# Fitting a minibinder to a Lar-like restriction alleviation protein

The target is a Lar-like restriction alleviation protein, or possibly one domain of it. The site of interest combines an exposed strand, neighboring cysteine-bearing loops and the end of a helix.

Target sequence: MDDKTRALLGDQEAAKRLTEAGVLLPCPFCGGEAIAEYDTIELFEYEVFCRDCGVMPASSEDEQVARLAWNSRAPILSAEELEMLEGMGWT

Starting minibinder, 77 residues: GLTIYLFRKKSKIAIVIILEFDEYEGQWYLDVFEVEEETGEVYFEAVKPIDSDEELIEFLRKVAEYNDVYEIIIEPN

Predicted complex (target, then binder):
């Protein structure tokens, strides 16, 4: 199972690997494209938001923190369930 | 304001949207959450400024379609 699929299911370690690789997941609410920017107007922090619906989690002084917050998703499957699916060769 | 609950067919994670007015900025905002239905645990939180009823309706339509929402409950707050 690739890291994108694992992160969408709530695997936090996969979310960290995607973040380190510079990858941003689709918006959890509408599926739109994520935009990462540095705000030079009001907050002077790193922001990640949805291009399509405009939702934005908390910004951060640390770029990787803002990006990781975007990539961290609800745990749909436990670590044990993810291992079971991988053992079946479904990835 | 309003509190809006969106329940999904194939997930225990509901979407909760709270419409609030920020008096300091003179701006309506949505607080948007992914919340586990049974525990109330929040797994994702984001905000979106909102300028009109039409924009709110469009946002709800987008989110409901993407998430296979089967029920929407709206309460005053």
């Amino acid at each position: 199972m690739d890291d994108k699929t694992r992160a969408l299911l709530g695997d936090q370690e996969a979310a960290k690997r995607l973040t380190e690789a510079g990858v941003l997941l689709p918006c959890p609410f509408c599926g739109g494209e994520a935009i990462a920017e540095y705000d030079t107007i009001e907050l002077f922090e790193y922001e990640v938001f949805c291009r399509d619906c405009g939702v934005m989690p908390a910004s951060s002084e640390d770029e990787q923190v803002a990006r990781l917050a975007w990539n961290s998703r609800a745990p749909i499957l436990s670590a044990e369930e993810l291992e079971m699916l991988e053992g079946m060769g479904w990835t | 304001g309003l509190t809006i609950y969106l329940f999904r067919k194939k997930s225990k994670i509901a979407i909760v949207i709270i419409l609030e007015f920020d008096e300091y900025e003179g701006q309506w905002y949505l607080d948007v959450f992914e919340v586990e239905e049974e525990t109330g645990e929040v797994y994702f939180e984001a905000v979106k400024p909102i300028d009109s009823d039409e924009e709110l309706i469009e946002f709800l339509r987008k989110v409901a379609e993407y998430n296979d929402v089967y029920e929407i409950i709206i309460e005053p707050n």

All structures and outcomes here come from computation, not from experiment.

In the starting model, the target's F29 projects from a loop and meets the binder's I15, V32, E34, F44, V63 and Y66. The binder's fourth strand runs beside target residues G54 to M56, while its helix lies over the target's C30, D52 and C53. Every mutation is made in the binder, and each mutant is built on and compared with the current lead, the best design up to that point.

## Strand 3 and the target's F29

The first mutant combines V32P and E38N. With these introduced, predicted affinity falls sharply. Binder V32 sits in strand 3 and rests against the target's F29, whereas binder E38 is a loop residue with no lasting target contact. The mutant cannot be placed reliably on the target, so there are no new contacts to read. Proline lacks the amide hydrogen used in strand pairing and restricts the backbone, which makes V32P the likelier cause. The starting design remains the current lead.

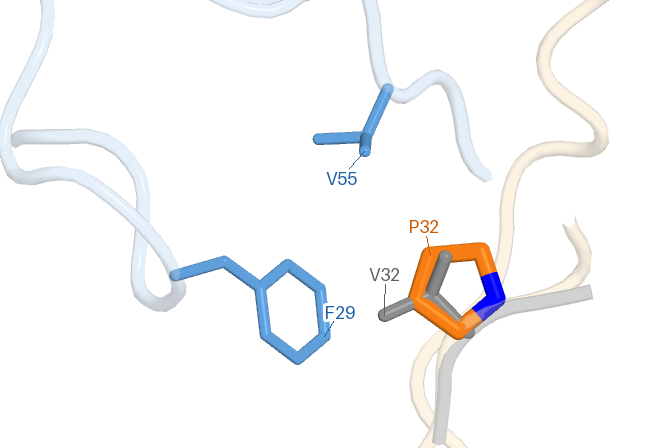
V32P overlaid on the earlier design's pose, with the old side chain in gray, the new one in orange and the target's F29 and V55 in blue. Each close-up shows one of several predicted models, with close polar atoms joined by dashes; the text follows the consensus of the predictions, so the two can differ.

The next mutant carries K10G, E34Q and I72V, and the computed verdict is beneficial. Binder positions 10, in a loop, and 72, in strand 5, make no steady target contact before or after. Position 34 stays against the target's F29 but exchanges a carboxylate for a neutral amide, which may be easier to bury beside an aromatic ring. Binder F44 also gains a contact with the target's P57. The contributions cannot be separated, and all three mutations pass into the current lead.

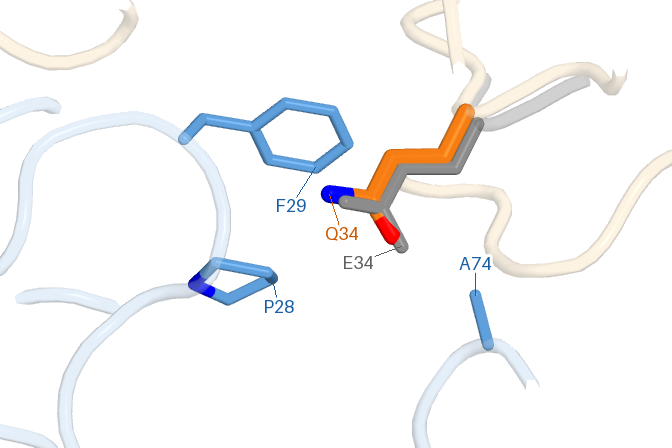
E34Q beside the target's P28, F29 and A74.

According to the prediction, a mutant with Q34E and D68G binds worse than the current lead. The restored glutamate still touches the target's F29, but binder F44 loses the target's P57. Binder loop position 68 has no steady contact in either form. This mirror image of the previous result supports a preference for glutamine at 34, although a more flexible loop at 68 could also cost something. Neither mutation is kept.

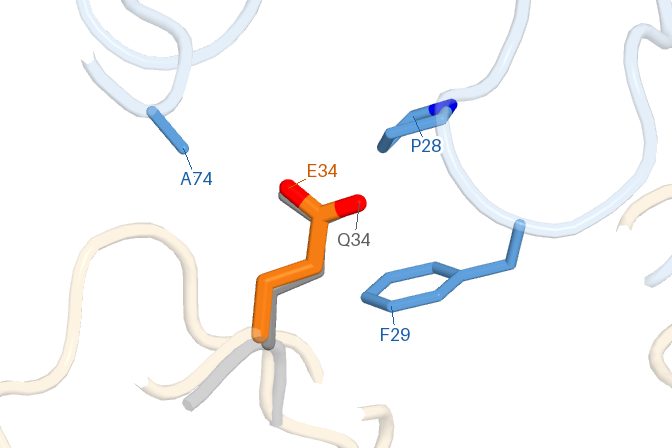
Q34E with the target's P28, F29 and A74.

Taken together, V32P, Q34E and V42I are predicted to underperform the current lead by a wide margin. Both strand 3 positions had touched the target's F29, while binder loop residue 42 had no steady partner. Now no dependable binding arrangement emerges. Glutamate at 34 has allowed a defined complex before, so suspicion falls mainly on the proline.

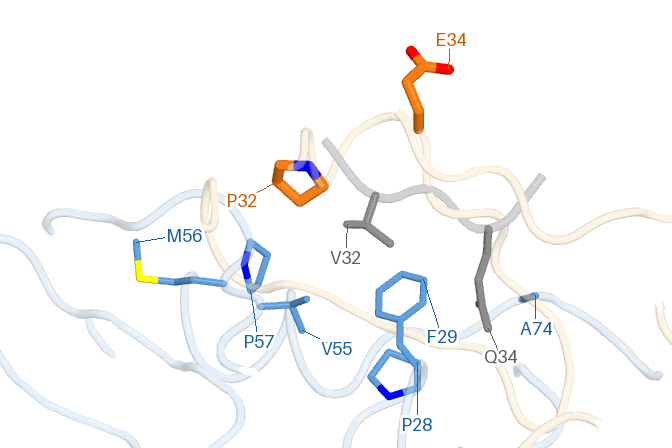
Q34E and V32P on the earlier pose, near the target's P28, F29, V55 and A74.

## The helix over the target's cysteine loops

Relative to the current lead, F33W, K62Q and Y66Q seem in the model to strongly disfavor complex formation. In the binder's helix, K62 had lain against the target's C30 and hydrogen-bonded to the backbone of target D52. The shorter, neutral glutamine only grazes that area. Binder Q66 still reaches the target's F29, C30 and G31, but without tyrosine's broad ring. Position 33 in binder strand 3 just brushes target F29 with either side chain. The helix mutations offer the more plausible explanation, though neither is isolated.

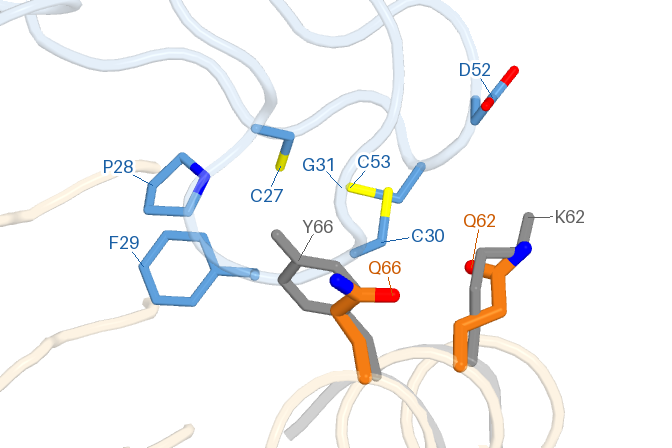
Y66Q and K62Q facing the target's F29, C30, G31, D52 and C53.

With Y66N and P76E introduced, modelled affinity drops steeply. Binder N66 makes a new hydrogen bond to the backbone of the target's F29 and still touches target F29 and C30, but it no longer reaches target G31. Binder position 76, in strand 5, has no steady contact before or after. The added hydrogen bond apparently does not make up for the surface an aromatic ring covers. The current lead is unchanged.

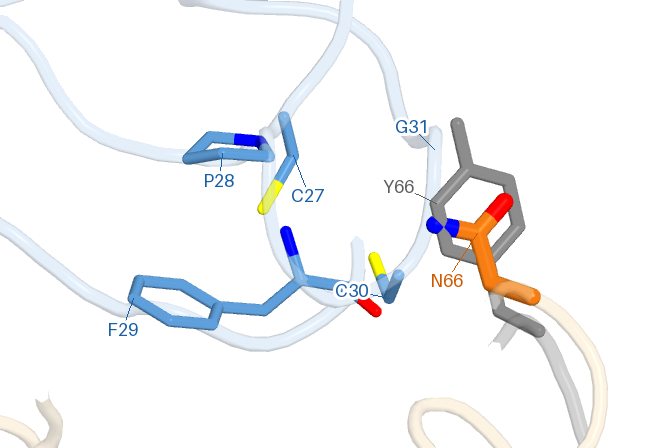
Y66N against the target loop from C27 to G31.

## The binder's sheet and its pairing with the target strand

For A14M with E38N, the prediction is an improvement. Neither binder position 14, in strand 2, nor loop position 38 touches the target steadily in either design, so the contacts do not explain the gain. Both mutations join the current lead. Because E38N is tolerated here, V32P looks still more likely to account for the first mutant's result.

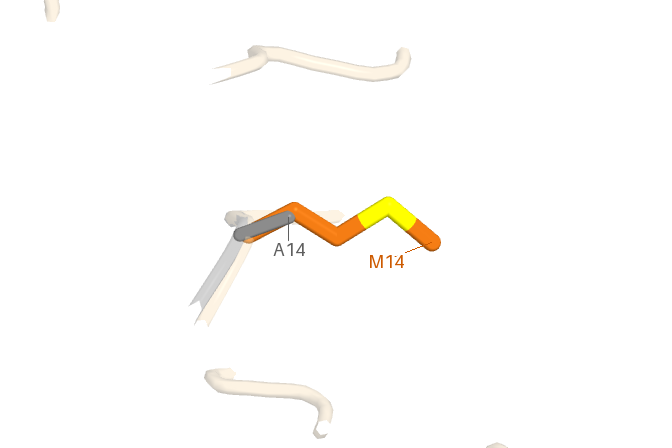
A14M, with no target residue close enough to be drawn.

A mutant bearing V32P, E41K and V47I is predicted to bind far worse than the current lead. Binder V47, in strand 4, forms a backbone-to-backbone hydrogen bond with the target's M56, while binder loop residue E41 has no steady contact. The mutant has no trustworthy placement. Isoleucine retains valine's backbone groups and generally suits strands, so the proline is again the stronger suspect.

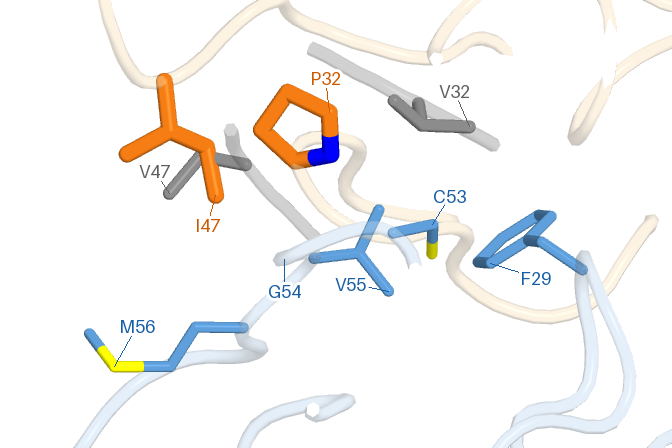
V47I and V32P superimposed on the earlier pose, with the target's F29 and C53 to M56.

The pair V32P and V47I on its own ranks far below the current lead in the computation. With no reliable complex, neither the contact with target F29 nor the bond to target M56 can be confirmed. The comparison shows that the charge reversal at binder position 41 is not needed for the loss.

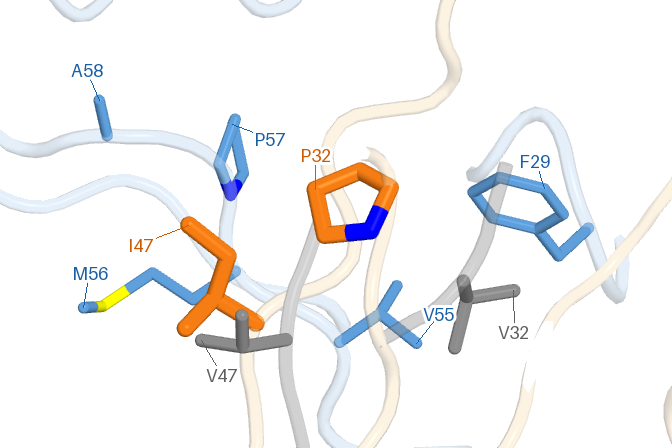
V47I and V32P on the earlier pose, beside the target's F29 and V55 to A58.

Compared with the current lead, V32P, V47I and A64V are expected to make complex formation much less favorable. A64 lies in the binder's helix without a steady target contact. Enlarging it does not restore a defined complex, and any effect of its own is hidden by the accompanying pair.

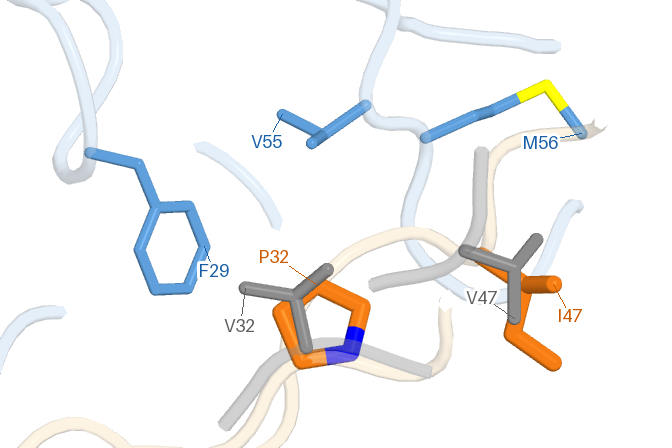
V47I and V32P laid over the earlier pose, with the target's F29, V55 and M56.

When G26N accompanies V32P and V47I, predicted affinity again falls a long way. Binder G26, in strand 3, has no steady partner on the target, and the mutant's position is uncertain. Since V47I appears only alongside the proline, these mutants cannot tell us whether isoleucine alone would suit the strand pairing.

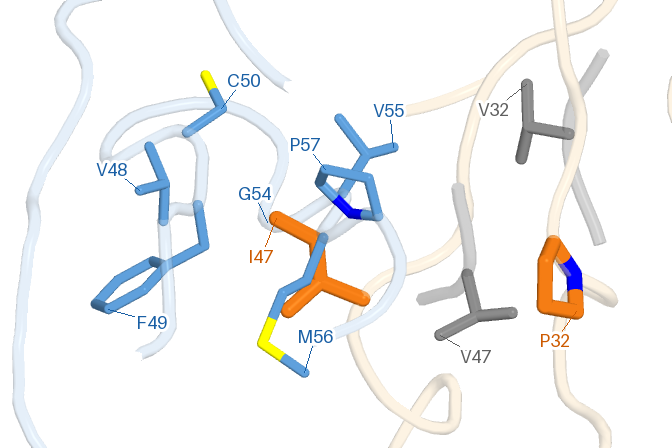
V47I and V32P on the earlier pose, near the target's V48 to C50 and G54 to P57.

## Side chains around the target's F29 and A74 loops

For Y43R with Y66R, the computed verdict is strongly detrimental. Binder Y43, in strand 4, had covered the target's A74 and P75, and arginine keeps only A74. Binder Y66 had spanned the target's F29, C30 and G31, and arginine keeps only C30. Flat rings fit well against proline and exposed loop backbone, and a flexible, charged chain probably replaces them poorly. Either mutation or both may be responsible, and the current lead keeps its tyrosines.

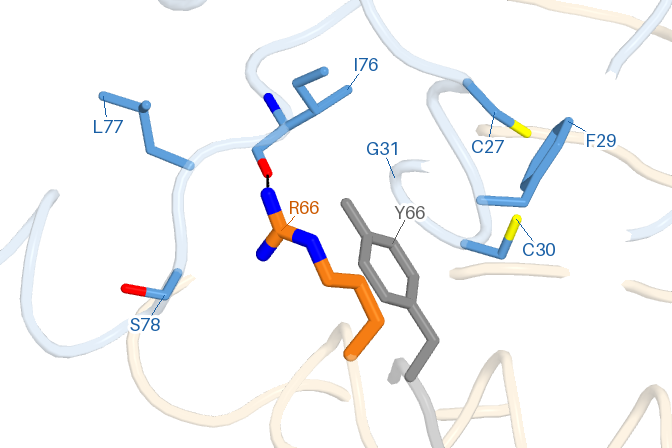
Y66R among the target's F29, C30, G31 and I76.

According to the model, the mutant with Q34E, A64V and E65K binds much more weakly than the current lead. Binder E34 still meets the target's F29, but binder F44 loses target P57, as it did with the earlier return to glutamate. Binder helix positions 64 and 65 have no steady target contact before or after, yet nearby K62 loses its contact with the target's C30. A small disturbance of the helix may be adding to the cost of the charge at 34.

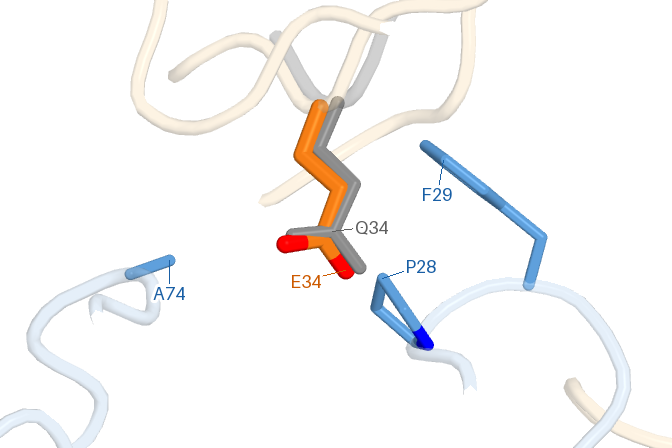
Q34E next to the target's P28, F29 and A74.

## Strands 3 and 4 at the center of the site

The set D31E, V32P and V47Y falls far short of the current lead in predicted binding. Binder D31 had no steady contact, while V32 and V47 had engaged the target's F29 and M56, respectively. No credible complex is found. A bulky tyrosine might disturb the strand pairing, but the proline prevents a separate judgment.

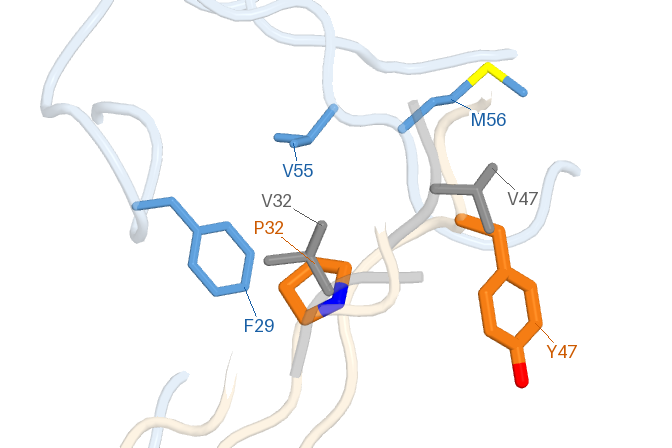
V47Y and V32P overlaid on the earlier pose, with the target's F29, V55 and M56.

Relative to the current lead, G26N with V32P is predicted to weigh heavily against complex formation. Binder V47, which bonds to the target's M56 in the current lead, is left alone here, yet the binder still finds no convincing placement. Preserving that valine is evidently not enough.

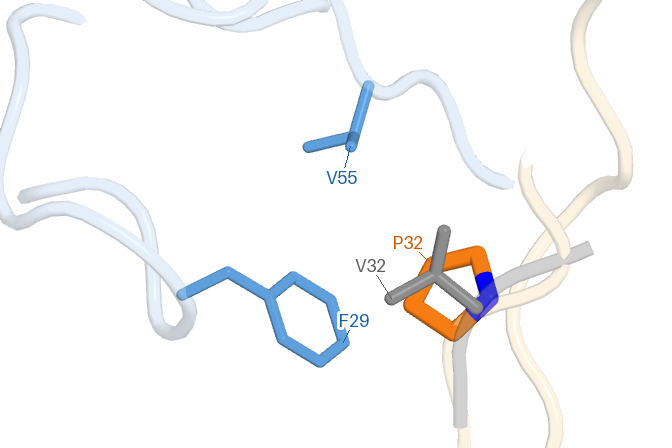
V32P on the earlier pose, beside the target's F29 and V55.

With V32P and A64V in place, computed affinity plunges, and the binding geometry is again unresolved. Of the two original residues, only V32 had steadily touched the target, at F29. V32P is never tested alone, but the same result with such varied partners suggests that strand 3 needs a regular backbone to present its side chains to the target.

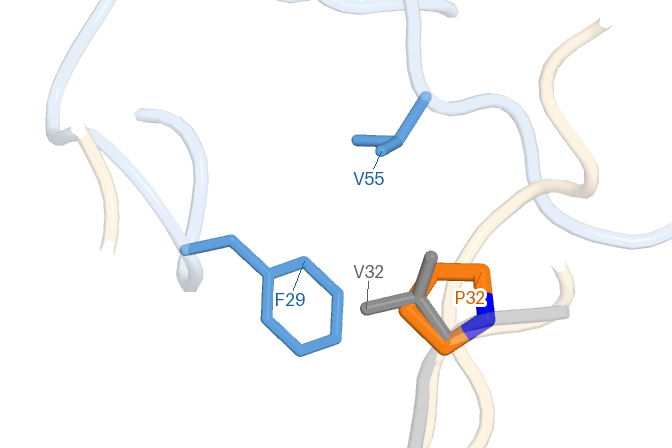
V32P superimposed on the earlier pose, near the target's F29 and V55.

For F33I with F44I, the prediction is a large loss. Binder F33 had only skimmed the target's F29, but binder F44 had nestled among the target's P28, F29, P57, W70 and R73. The mutant cannot be positioned with confidence. Isoleucine is hydrophobic too, but it is shorter and branched, and probably cannot fill that pocket as a ring does. An effect of F33I on the binder's fold may contribute.

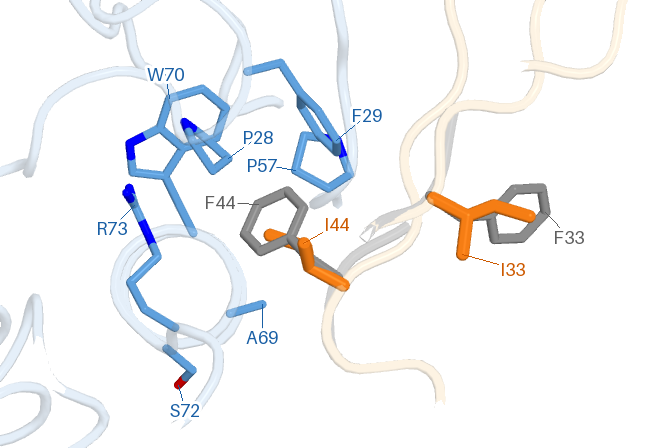
F44I and F33I with the target's P28, F29, P57, W70 and R73.

## The end of the helix and the target's loop backbone

The mutant carrying Q34K, V47R and N67Y is expected to bind far less well than the current lead. All three positions had contacts: binder Q34 against the target's F29, V47 bonded to the backbone of target M56, and N67 bonded to the backbone of target F29. No reliable complex remains to inspect. Added positive charge near a largely nonpolar surface could be responsible, as could replacing a compact hydrogen-bonding amide with a large ring.

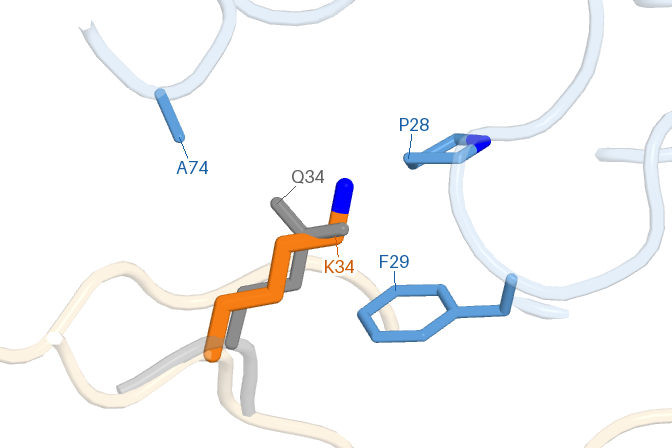
Q34K on the earlier pose, with the target's P28, F29 and A74.

Together, E25D and Y66R are predicted to perform far below the current lead. Shortening binder loop residue 25 removes a close approach to the like-charged target E42, which in principle should help. Binder R66, however, touches the target's C30 and G31 without reaching F29, and binder K62 loses its contact with target C30. Losing the tyrosine is the likelier cause, in line with the glutamine, asparagine and earlier arginine mutants at 66, though each carries other mutations too.

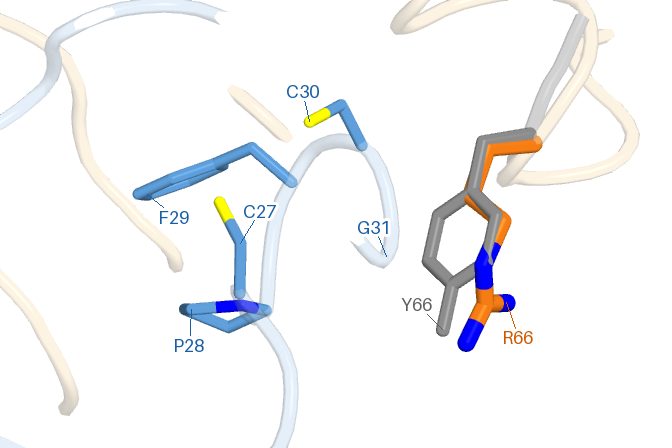
Y66R beside the target loop from C27 to G31.

## The interface as a whole

The best design is the one formed by adding A14M and E38N to K10G, E34Q and I72V. It is predicted to bind far better than the starting design, and its interface is modelled with confidence. Of its mutations, only E34Q lies in steady contact with the target.

Final sequence: GLTIYLFRKGSKIMIVIILEFDEYEGQWYLDVFQVEENTGEVYFEAVKPIDSDEELIEFLRKVAEYNDVYEVIIEPN

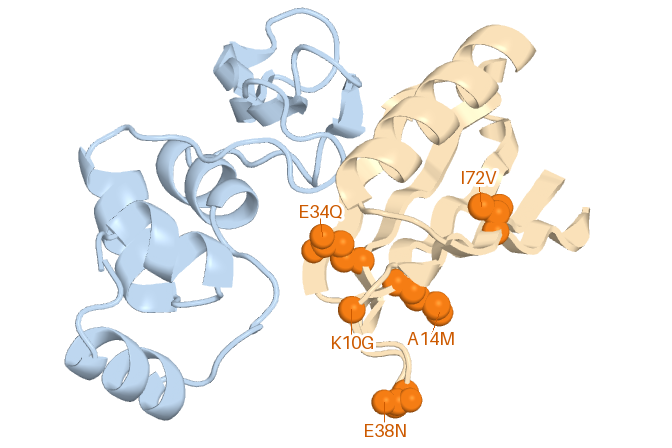
The final complex, with the target in pale blue, the binder in pale orange and the side chains that differ from the start as orange spheres.

The predictions favor a binder that surrounds the target's F29 with largely nonpolar side chains, here I15, V32, F44, V63 and Y66, with neutral glutamine apparently preferred to glutamate at 34. They also favor aromatic rings where the target offers a pocket or a broad loop surface: binder F44 among target P28, P57, W70 and R73, binder Y66 across target F29 to G31, and, less certainly, binder Y43 on target A74 and P75.

Along the target's strand, the favored design keeps the backbone bond from binder V47 to target M56, with the small A46, the long K48 and the aromatic F59 of the binder gathered around target V55. The binder's polar K48, K62 and N67 form hydrogen bonds to the target backbone at C53, D52 and F29, respectively. Several of these binder positions are never mutated, so their roles rest on the modelled structure alone.

The predictions argue most consistently against proline at binder position 32. With less certainty about individual causes, they also disfavor polar or charged replacements for Y66, a smaller side chain at 44, a charge at 34, and giving up the hydrogen bonds of K62 or N67.